The target is the phage tail assembly chaperone protein (E, or 41 or 14), or possibly one domain of it: MSDTTQDNVVVLDQPITRGETTIAQITLRKPNAGELRGVSLTELLQLDVAAIMRVTPRISIPSLTEAEVRGMDPADLVDVGGKIAGFLLKKSVRAELSPSA

The starting design is a minibinder of 94 residues: SEGSDRRQRRALRRIERVAGDVAEALDDFAAAPKPDYRERFLRVFNRGFLVSYLLREAEKTVSPDFRGRYERARARFERLRAVNARLLERMANE

Predicted complex (target, then binder):
């Protein structure tokens, strides 16, 4: 079941295996200021892969670990990055967030 | 070694190919008559993100024989990032 307004669903080309459980898709919600802490908005929008990998665990549903994100299929990580960039292009999101130091 | 050289040549060719795709996408985005900035930007972002990832991985293992080619690919990508940043600023001001 998808969230209707601000979350995006990524159907994973390579499902993430977690013991006996398999994650075949994730939902990304719009990050808040706390979830962007320590991550430059400029880095996220200027194609910095490390920034995408740092934010993703904080906003994925189900919540992914950093190790799972680092091991994610590159095509899936690109899709995730695109969803995050989409959230950050909205004027209200930019007005709500401060650049990190 | 022969195997290491082959892997580095393959990695660099992939970087160069995808960077070319980013350049084309940026040209298309810049030339668009403003129907879908968000969709066009996301295409640039996805391909640029892949280039950024591949450069990060190559940096870990690039040998002296391939340093020059790597540095040229990196320099090209940094120029593409600058174009992307200017397009992003334009979108934010519209």
């Amino acid at each position: 079941m998808s969230d209707t307004t601000q979350d995006n669903v990524v159907v994973l080309d390579q499902p993430i295996t977690r013991g006996e459980t398999t994650i075949a898709q994730i939902t990304l919600r719009k990050p808040n200021a706390g979830e962007l802490r320590g991550v430059s908005l400029t880095e996220l929008l200027q194609l910095d892969v490390a920034a995408i990998m740092r934010v993703t665990p904080r906003i994925s549903i189900p919540s992914l670990t950093e190790a799972e994100v680092r091991g994610m299929d590159p095509a899936d990580l690109v899709d995730v990055g695109g969803k995050i960039a989409g959230f950050l292009l909205k004027k209200s999101v930019r007005a709500e967030l401060s650049p990190s130091a | 070694s022969e195997g290491s050289d082959r892997r580095q040549r393959r990695a660099l060719r992939r970087i160069e190919r995808v960077a070319g795709d980013v350049a084309e996408a940026l040209d298309d985005f810049a030339a668009a008559p403003k129907p879908d900035y968000r969709e066009r930007f996301l295409r640039v972002f996805n391909r640029g993100f892949l280039v950024s990832y591949l450069l990060r991985e190559a940096e870990k293992t690039v040998s002296p024989d391939f340093r020059g080619r790597y540095e040229r690919a990196r320099a090209r990508f940094e120029r593409l990032r600058a174009v992307n940043a200017r397009l992003l600023e334009r979108m934010a001001n519209e």

The site is a largely nonpolar surface formed by target helices and adjoining loops, including L45 to M53 and P74 to L89. The binder lays its second helix across it, presenting R38, F41, L42, F45, N46, F49, S52 and Y53. From the binder's third helix, F77, R81, N84 and L88 meet the target segment from L45 to L47.

All structures and outcomes here are computed, resting on a prediction model's rating of the interface, and none has been confirmed by experiment. Each round is compared with the baseline, the best design up to that point.

## Round 1: N46K and T61V

Two replacements are made in the binder's second helix, where N46 rests against target V78 and T61 has no lasting contact with the target. The pair is predicted to be beneficial, and both enter the baseline. K46 still rests on V78, while V61 stays out of contact. Lysine may suit the neighboring acidic target residue D79, but neither replacement is tested alone, so the credit cannot be assigned.

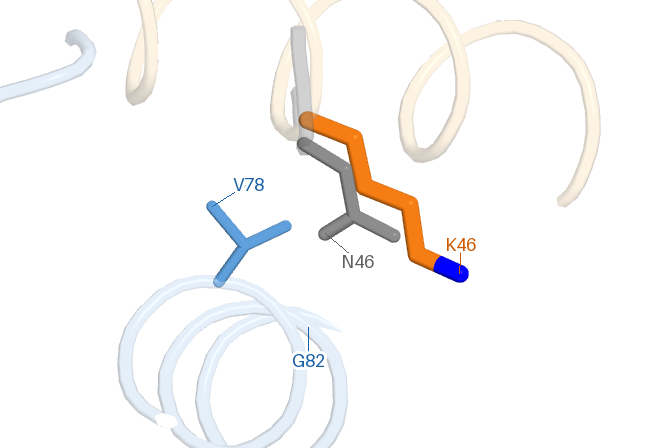
N46K is shown with target V78 and G82, with the old side chain in gray, the new one in orange and target residues in blue. Throughout, dashed lines are the polar contacts of just the one model drawn; the text goes by what most predictions agree on, which may be fewer bonds.

## Round 2: R56Y

Binder R56, on the second helix, grazes target V49, M53 and R70. With tyrosine here the design is predicted to bind worse, so arginine stays. The ring settles against V49 and M53, and binder Y53 gains contact with target L77. These added contacts do not explain the loss.

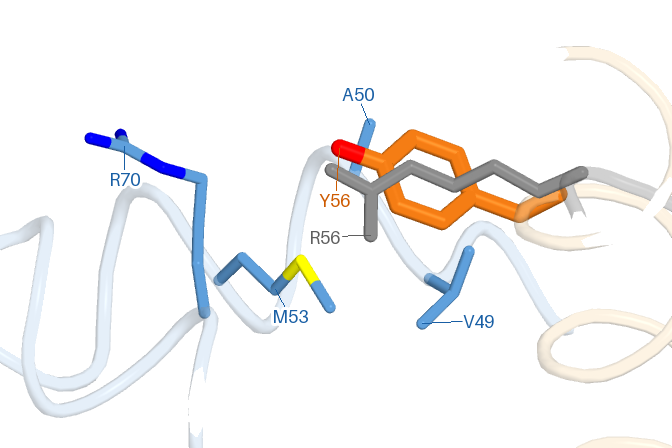
R56Y is shown with target V49, A50, M53 and R70.

## Round 3: A92Q

Near the end of the binder's third helix, A92 just reaches target L97. The glutamine variant is superior by the score and becomes the baseline. Q92 has no stable partner at this stage, but binder M91 now meets target V93. The benefit may therefore be indirect, arising from how the end of the helix sits.

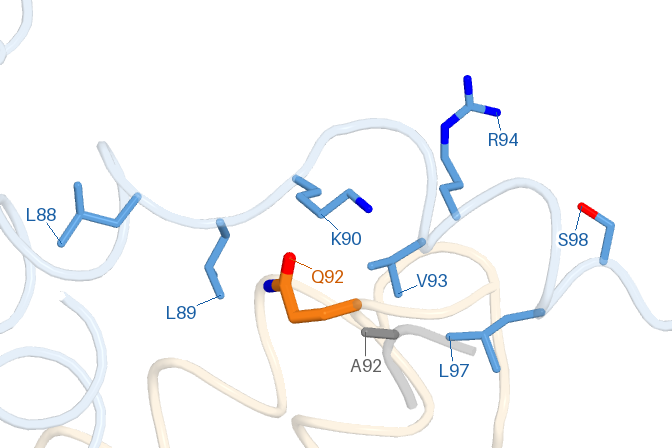
A92Q is shown with target residues including K90, V93, R94 and L97.

## Round 4: F49D

Binder F49 projects from the second helix into a cluster of target V49, I52, L77 and V78. Aspartate is predicted to be strongly deleterious and is not kept. The model can no longer place the binder with confidence. A likely cause is the cost of burying a charge among hydrocarbon side chains, which cannot substitute for the water it sheds.

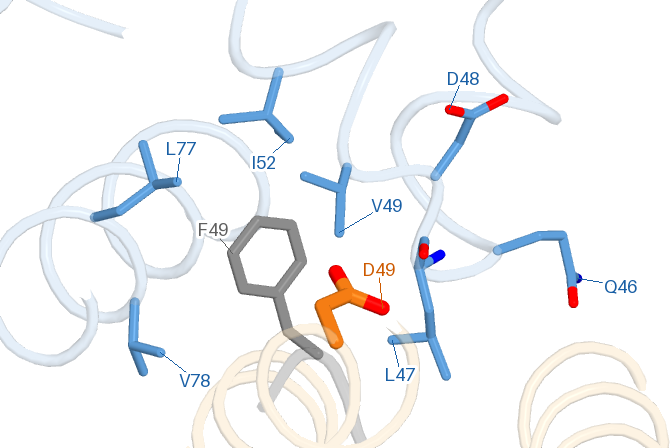
F49D, laid onto the earlier design's pose, is shown with target residues including V49, I52, L77 and V78.

## Round 5: L50F

Binder L50, the next residue along the helix, lies against target V78. With phenylalanine the design is less likely to bind, by the model, and the baseline stands. F50 still touches V78, but binder F45 loses target G81 and binder M91 loses target V93. The rigid ring may nudge the binder away from contacts elsewhere.

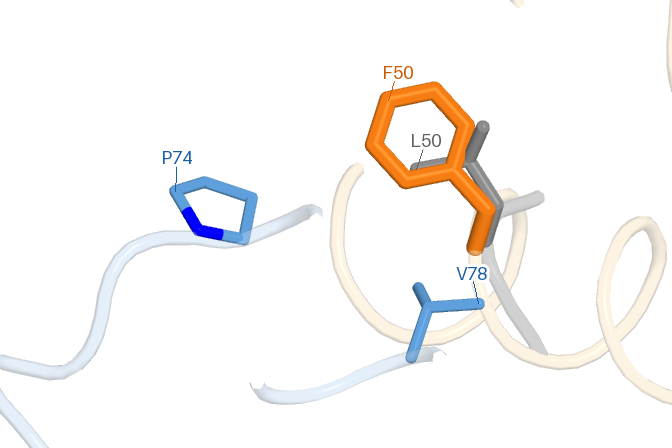
L50F is shown with target P74 and V78.

## Round 6: N84S and R90L

On the binder's third helix, N84 lightly touches target L45, and R90 brushes target E96. The double replacement is predicted to bind far worse and is set aside. No reliable bound arrangement emerges. Serine shortens a polar side chain and leucine removes a charge near an acidic residue, but such faint contacts hardly account for so large a loss, and either change could be responsible.

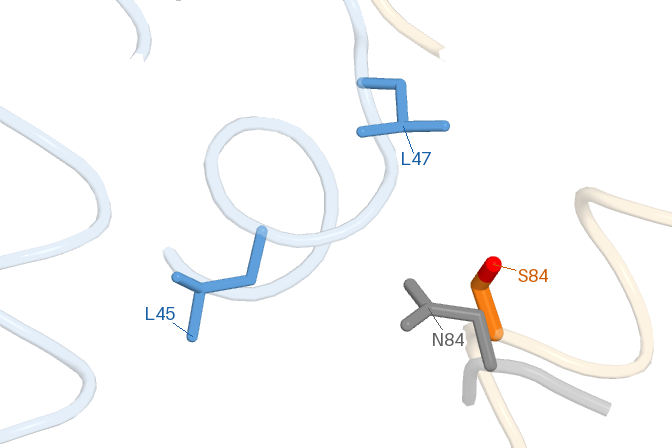
N84S is shown with target L45 and L47.

## Round 7: K34D

Binder K34, at the start of the second helix, has only a glancing contact with target L97. Aspartate is markedly inferior by the score, so lysine remains. D34 holds no steady contact, binder F49 gains target G81, and binder M91 loses target V93. Reversing the charge might disturb local electrostatics, though the contacts leave the size of the effect unexplained.

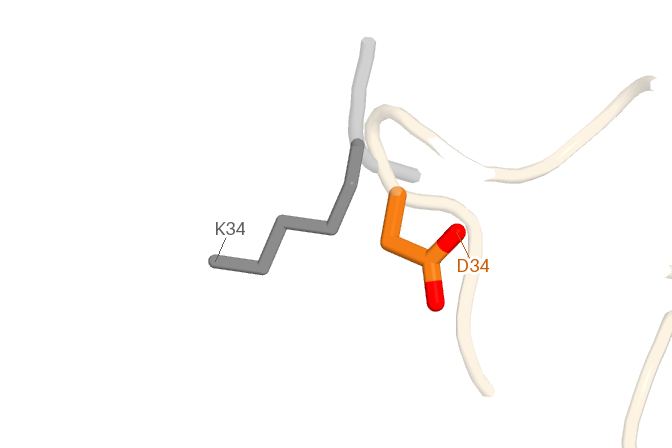
K34D is shown with no target residue close enough to be drawn.

## Round 8: F77L

From the third helix, binder F77 leans on L47 in a target loop. Leucine is predicted to be highly deleterious and is not adopted. The smaller side chain scarcely reaches L47, and binder M91 parts from target V93. The ring's reach appears to be needed to cover this nonpolar loop residue.

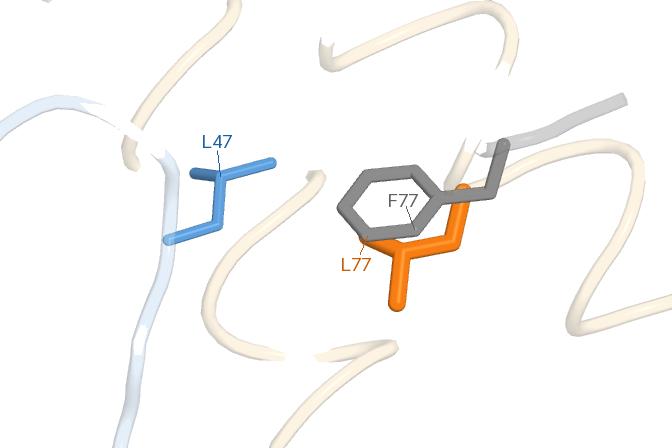
F77L is shown with target L47.

## Round 9: R38V

Binder R38, early in the second helix, hydrogen-bonds to the backbone of target G86 and rests against G86 and L89. The valine variant is predicted to bind worse, leaving the baseline unchanged. V38 touches target L89 and V93, but its side chain cannot form a hydrogen bond, which may be the cost in this setting. Elsewhere, binder S52 gains a bond to the backbone of target V49, while binder R56 leaves V49 and approaches the like-charged target R70.

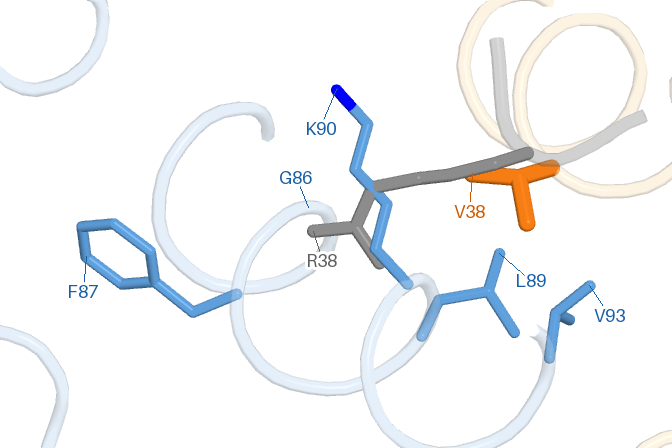
R38V is shown with target G86, F87, L89, K90 and V93.

## Round 10: Y37F and R38L

Binder Y37 lies on target L97, and its neighbor R38 contacts target G86 and L89. With both replaced, the design is much less likely to bind, by the model, and neither change is kept. F37 touches target V93 and L97, and L38 meets target R94 without bonding to G86. Binder F49 gains target G81, but binder L42 loses target L89, and binder F45 loses target G81 and G82. This suggests a shift of the second helix that cannot be traced to one replacement.

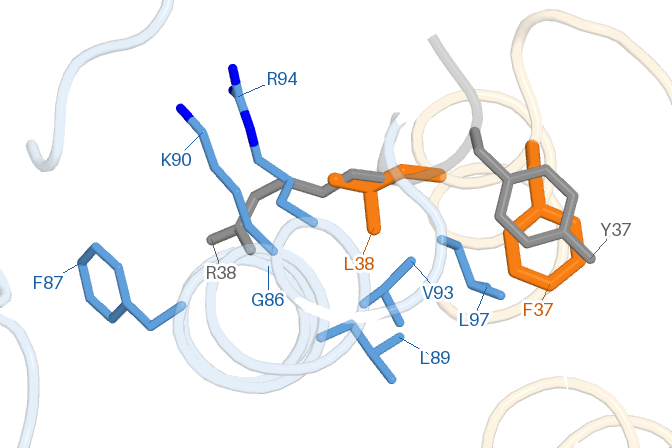
Y37F and R38L are shown with target residues including G86, L89, V93, R94 and L97.

## Round 11: F49R

Arginine replaces binder F49, which sits among target V49, I52, L77 and V78. The variant is far inferior by the score and is dropped. The model finds no dependable way to seat it. Together with the aspartate result, this implies that the nonpolar cluster disfavors charge of either sign.

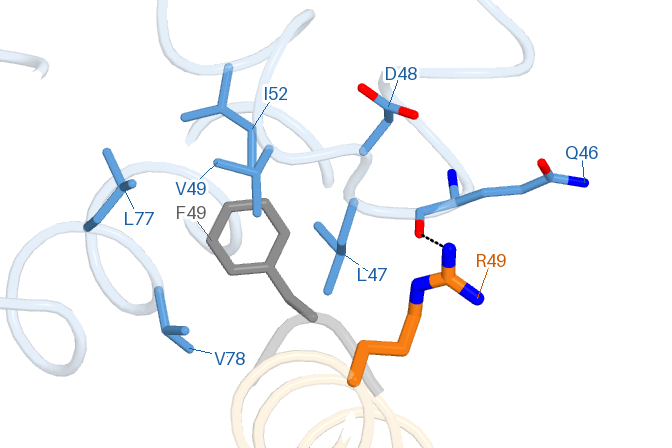
F49R is shown with target residues including V49, I52, L77 and V78.

## Round 12: F49L

Leucine replaces binder F49 within the same cluster of target V49, I52, L77 and V78. This design is predicted to bind far better and becomes the baseline. L49 gives up target L77 but contacts target L47, D48, V49, I52, V78 and G81.

The surroundings adjust as well. Binder F45 reaches target L44, and binder S52 moves its hydrogen bond from the backbone of target L47 to that of V49, which it also rests against. Binder L50 and R56 ease away from target V78 and V49, respectively. A compact, branched side chain probably fits this hollow better than a flat ring while remaining nonpolar.

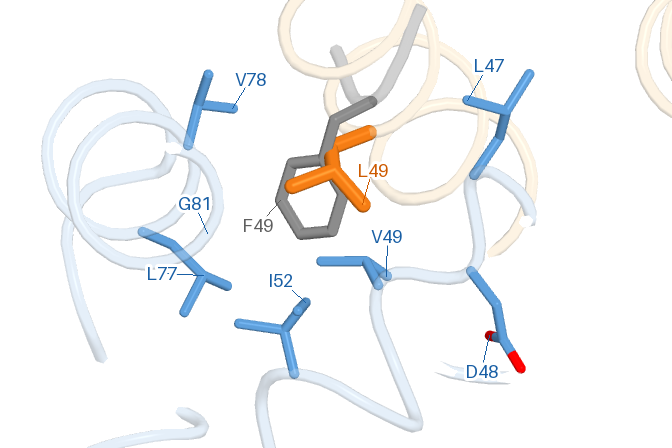
F49L is shown with target L47, D48, V49, I52, L77, V78 and G81.

## Round 13: F41Y

Binder F41, on the second helix, spans target L45 and L89. Tyrosine is predicted to be neutral, and phenylalanine stays. Y41 keeps the L89 contact and exchanges packing against L45 for a hydrogen bond to its backbone. The gain and the loss may roughly cancel.

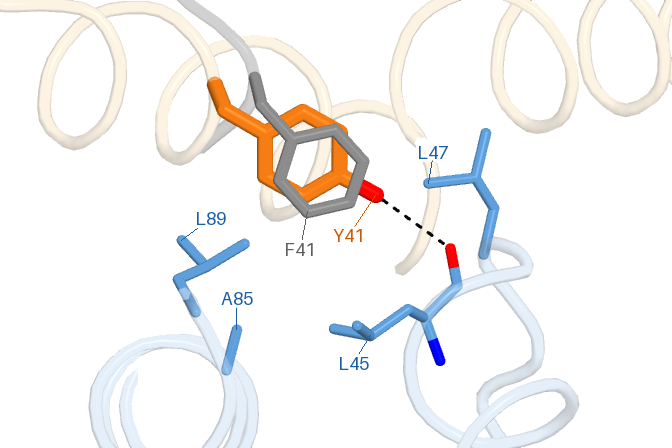
F41Y is shown with target L45, L47, A85 and L89.

## Round 14: F41N and Y53R

Two aromatic residues of the binder's second helix change together: F41, against target L45 and L89, and Y53, against target V49, M53 and P74. The pair is predicted to be severely deleterious and is rejected. The binder's placement becomes uncertain. Putting polar or charged groups on two nonpolar patches is a plausible cause, though the share of each is unknown.

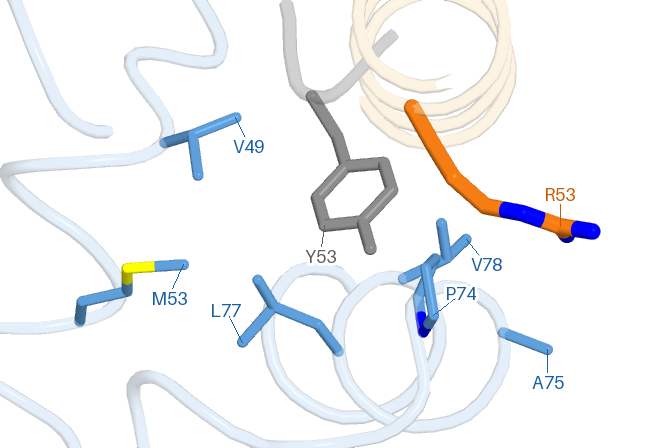
Y53R is shown with target residues including V49, M53 and P74.

## Round 15: L50M

In the current baseline, binder L50 only skims target P74 and V78. Methionine is about equal by the score and is not carried forward. M50 lies more closely against both residues, to no evident benefit. Its flexible chain may be easier to accommodate here than the ring tried on an earlier baseline.

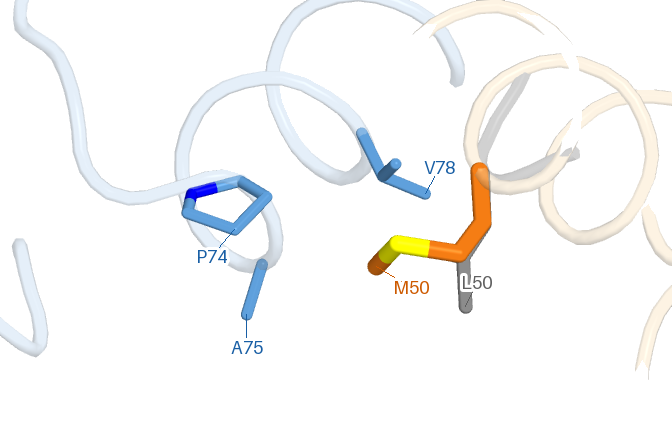
L50M is shown with target P74, A75 and V78.

## Round 16: G48Y

Binder G48, in the second helix, makes marginal contact with target L47. The tyrosine variant is predicted to bind much worse, so glycine is retained. The model yields no trustworthy complex. A large ring probably lacks room where the helix passes the target loop.

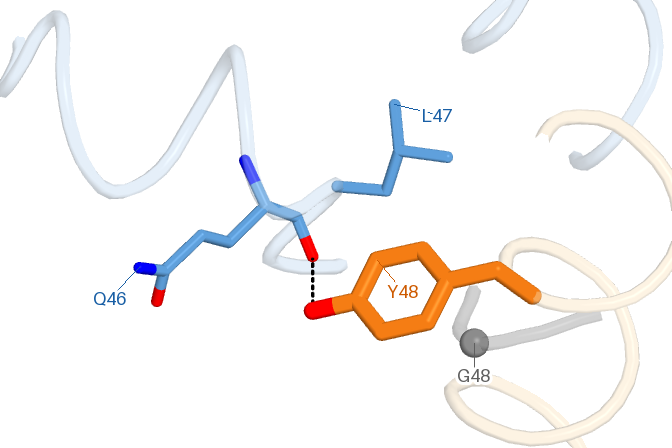
G48Y is shown with target Q46 and L47.

## Round 17: R38F

Binder R38 now lies against target L89 and R94, without its earlier hydrogen bond to target G86. With phenylalanine the design is about as likely to bind, by the model, and the baseline holds. F38 rests on G86 and L89, suggesting that a ring can stand in for the packing that arginine supplies.

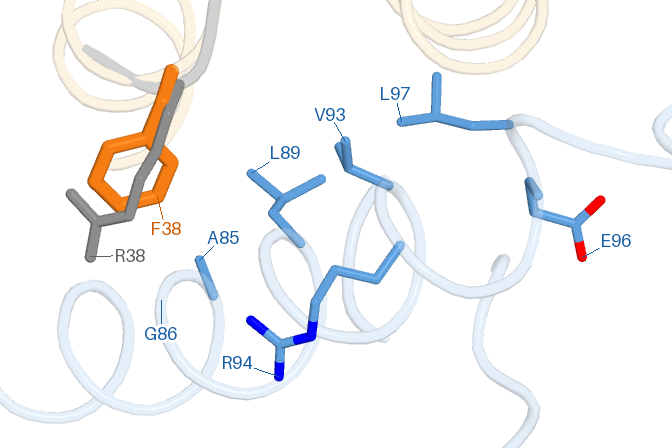
R38F is shown with target residues including G86, L89, V93 and R94.

## Round 18: R38V

Valine again replaces binder R38, this time where arginine contacts target L89 and R94. The replacement is predicted to be neutral, and arginine stays. V38 touches only L89. The contrast with round 9 may arise because this baseline has no bond to target G86 to lose, so the cost of a replacement seems to depend on its surroundings.

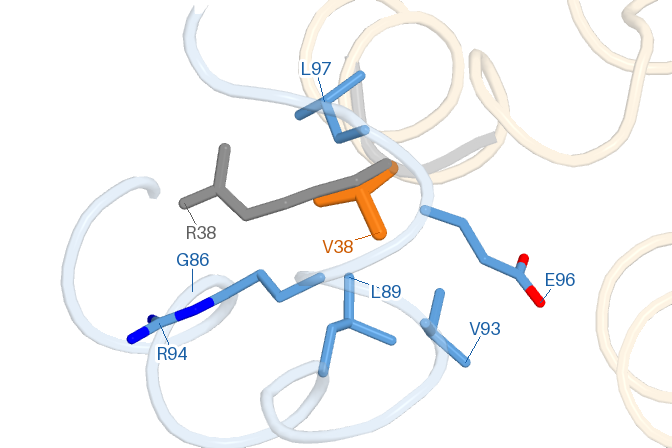
R38V is shown with target G86, L89, V93, R94, E96 and L97.

## The resulting design

The best design of the series carries N46K, F49L, T61V and A92Q: SEGSDRRQRRALRRIERVAGDVAEALDDFAAAPKPDYRERFLRVFKRGLLVSYLLREAEKVVSPDFRGRYERARARFERLRAVNARLLERMQNE

It is predicted to bind far better than the start, and its interface is modelled with confidence. In this complex, binder K46 forms a salt bridge with target D79, and binder Q92 meets target K90 through packing and a backbone hydrogen bond.

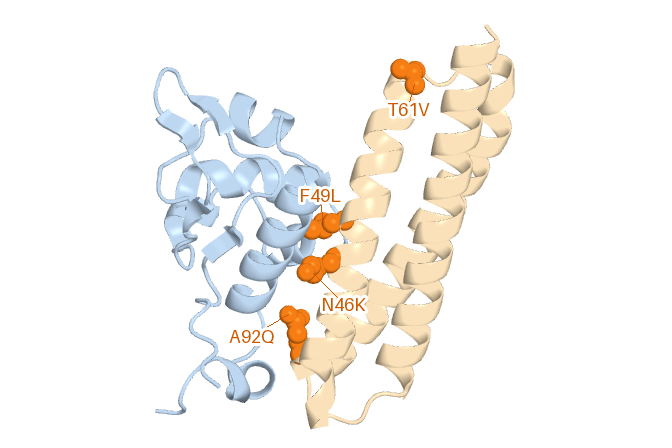
The whole final complex is shown with the target in pale blue, the binder in pale orange and the side chains that differ from the start as orange spheres.

## What the target wants

The predictions favor a nonpolar face on the binder's second helix, with leucine at position 49 the best of the residues tried there. Around it, binder F45 covers target L44, L45, L47, G81, G82 and A85, an aromatic ring at binder position 41 meets target L89, and binder Y53 lies over target V49, M53 and P74. Beside target L47, the model prefers the reach of binder F77 and the small size of binder G48.

Polar contacts border this face in the modelled complex. Binder K46 pairs with target D79, while binder S52, R81 and N84 bond to the backbone of target V49, Q46 and L45, respectively, though none of these is tested alone. Glutamine is favored over alanine at binder position 92. With L49 in place, binder position 38 tolerates valine or phenylalanine, and position 50 tolerates methionine.

On the binder, the predictions argue against charge at 49, rings at 48, 50 or 56, leucine at 77 and aspartate at 34. They also disfavor the pairs N84S with R90L, Y37F with R38L, and F41N with Y53R.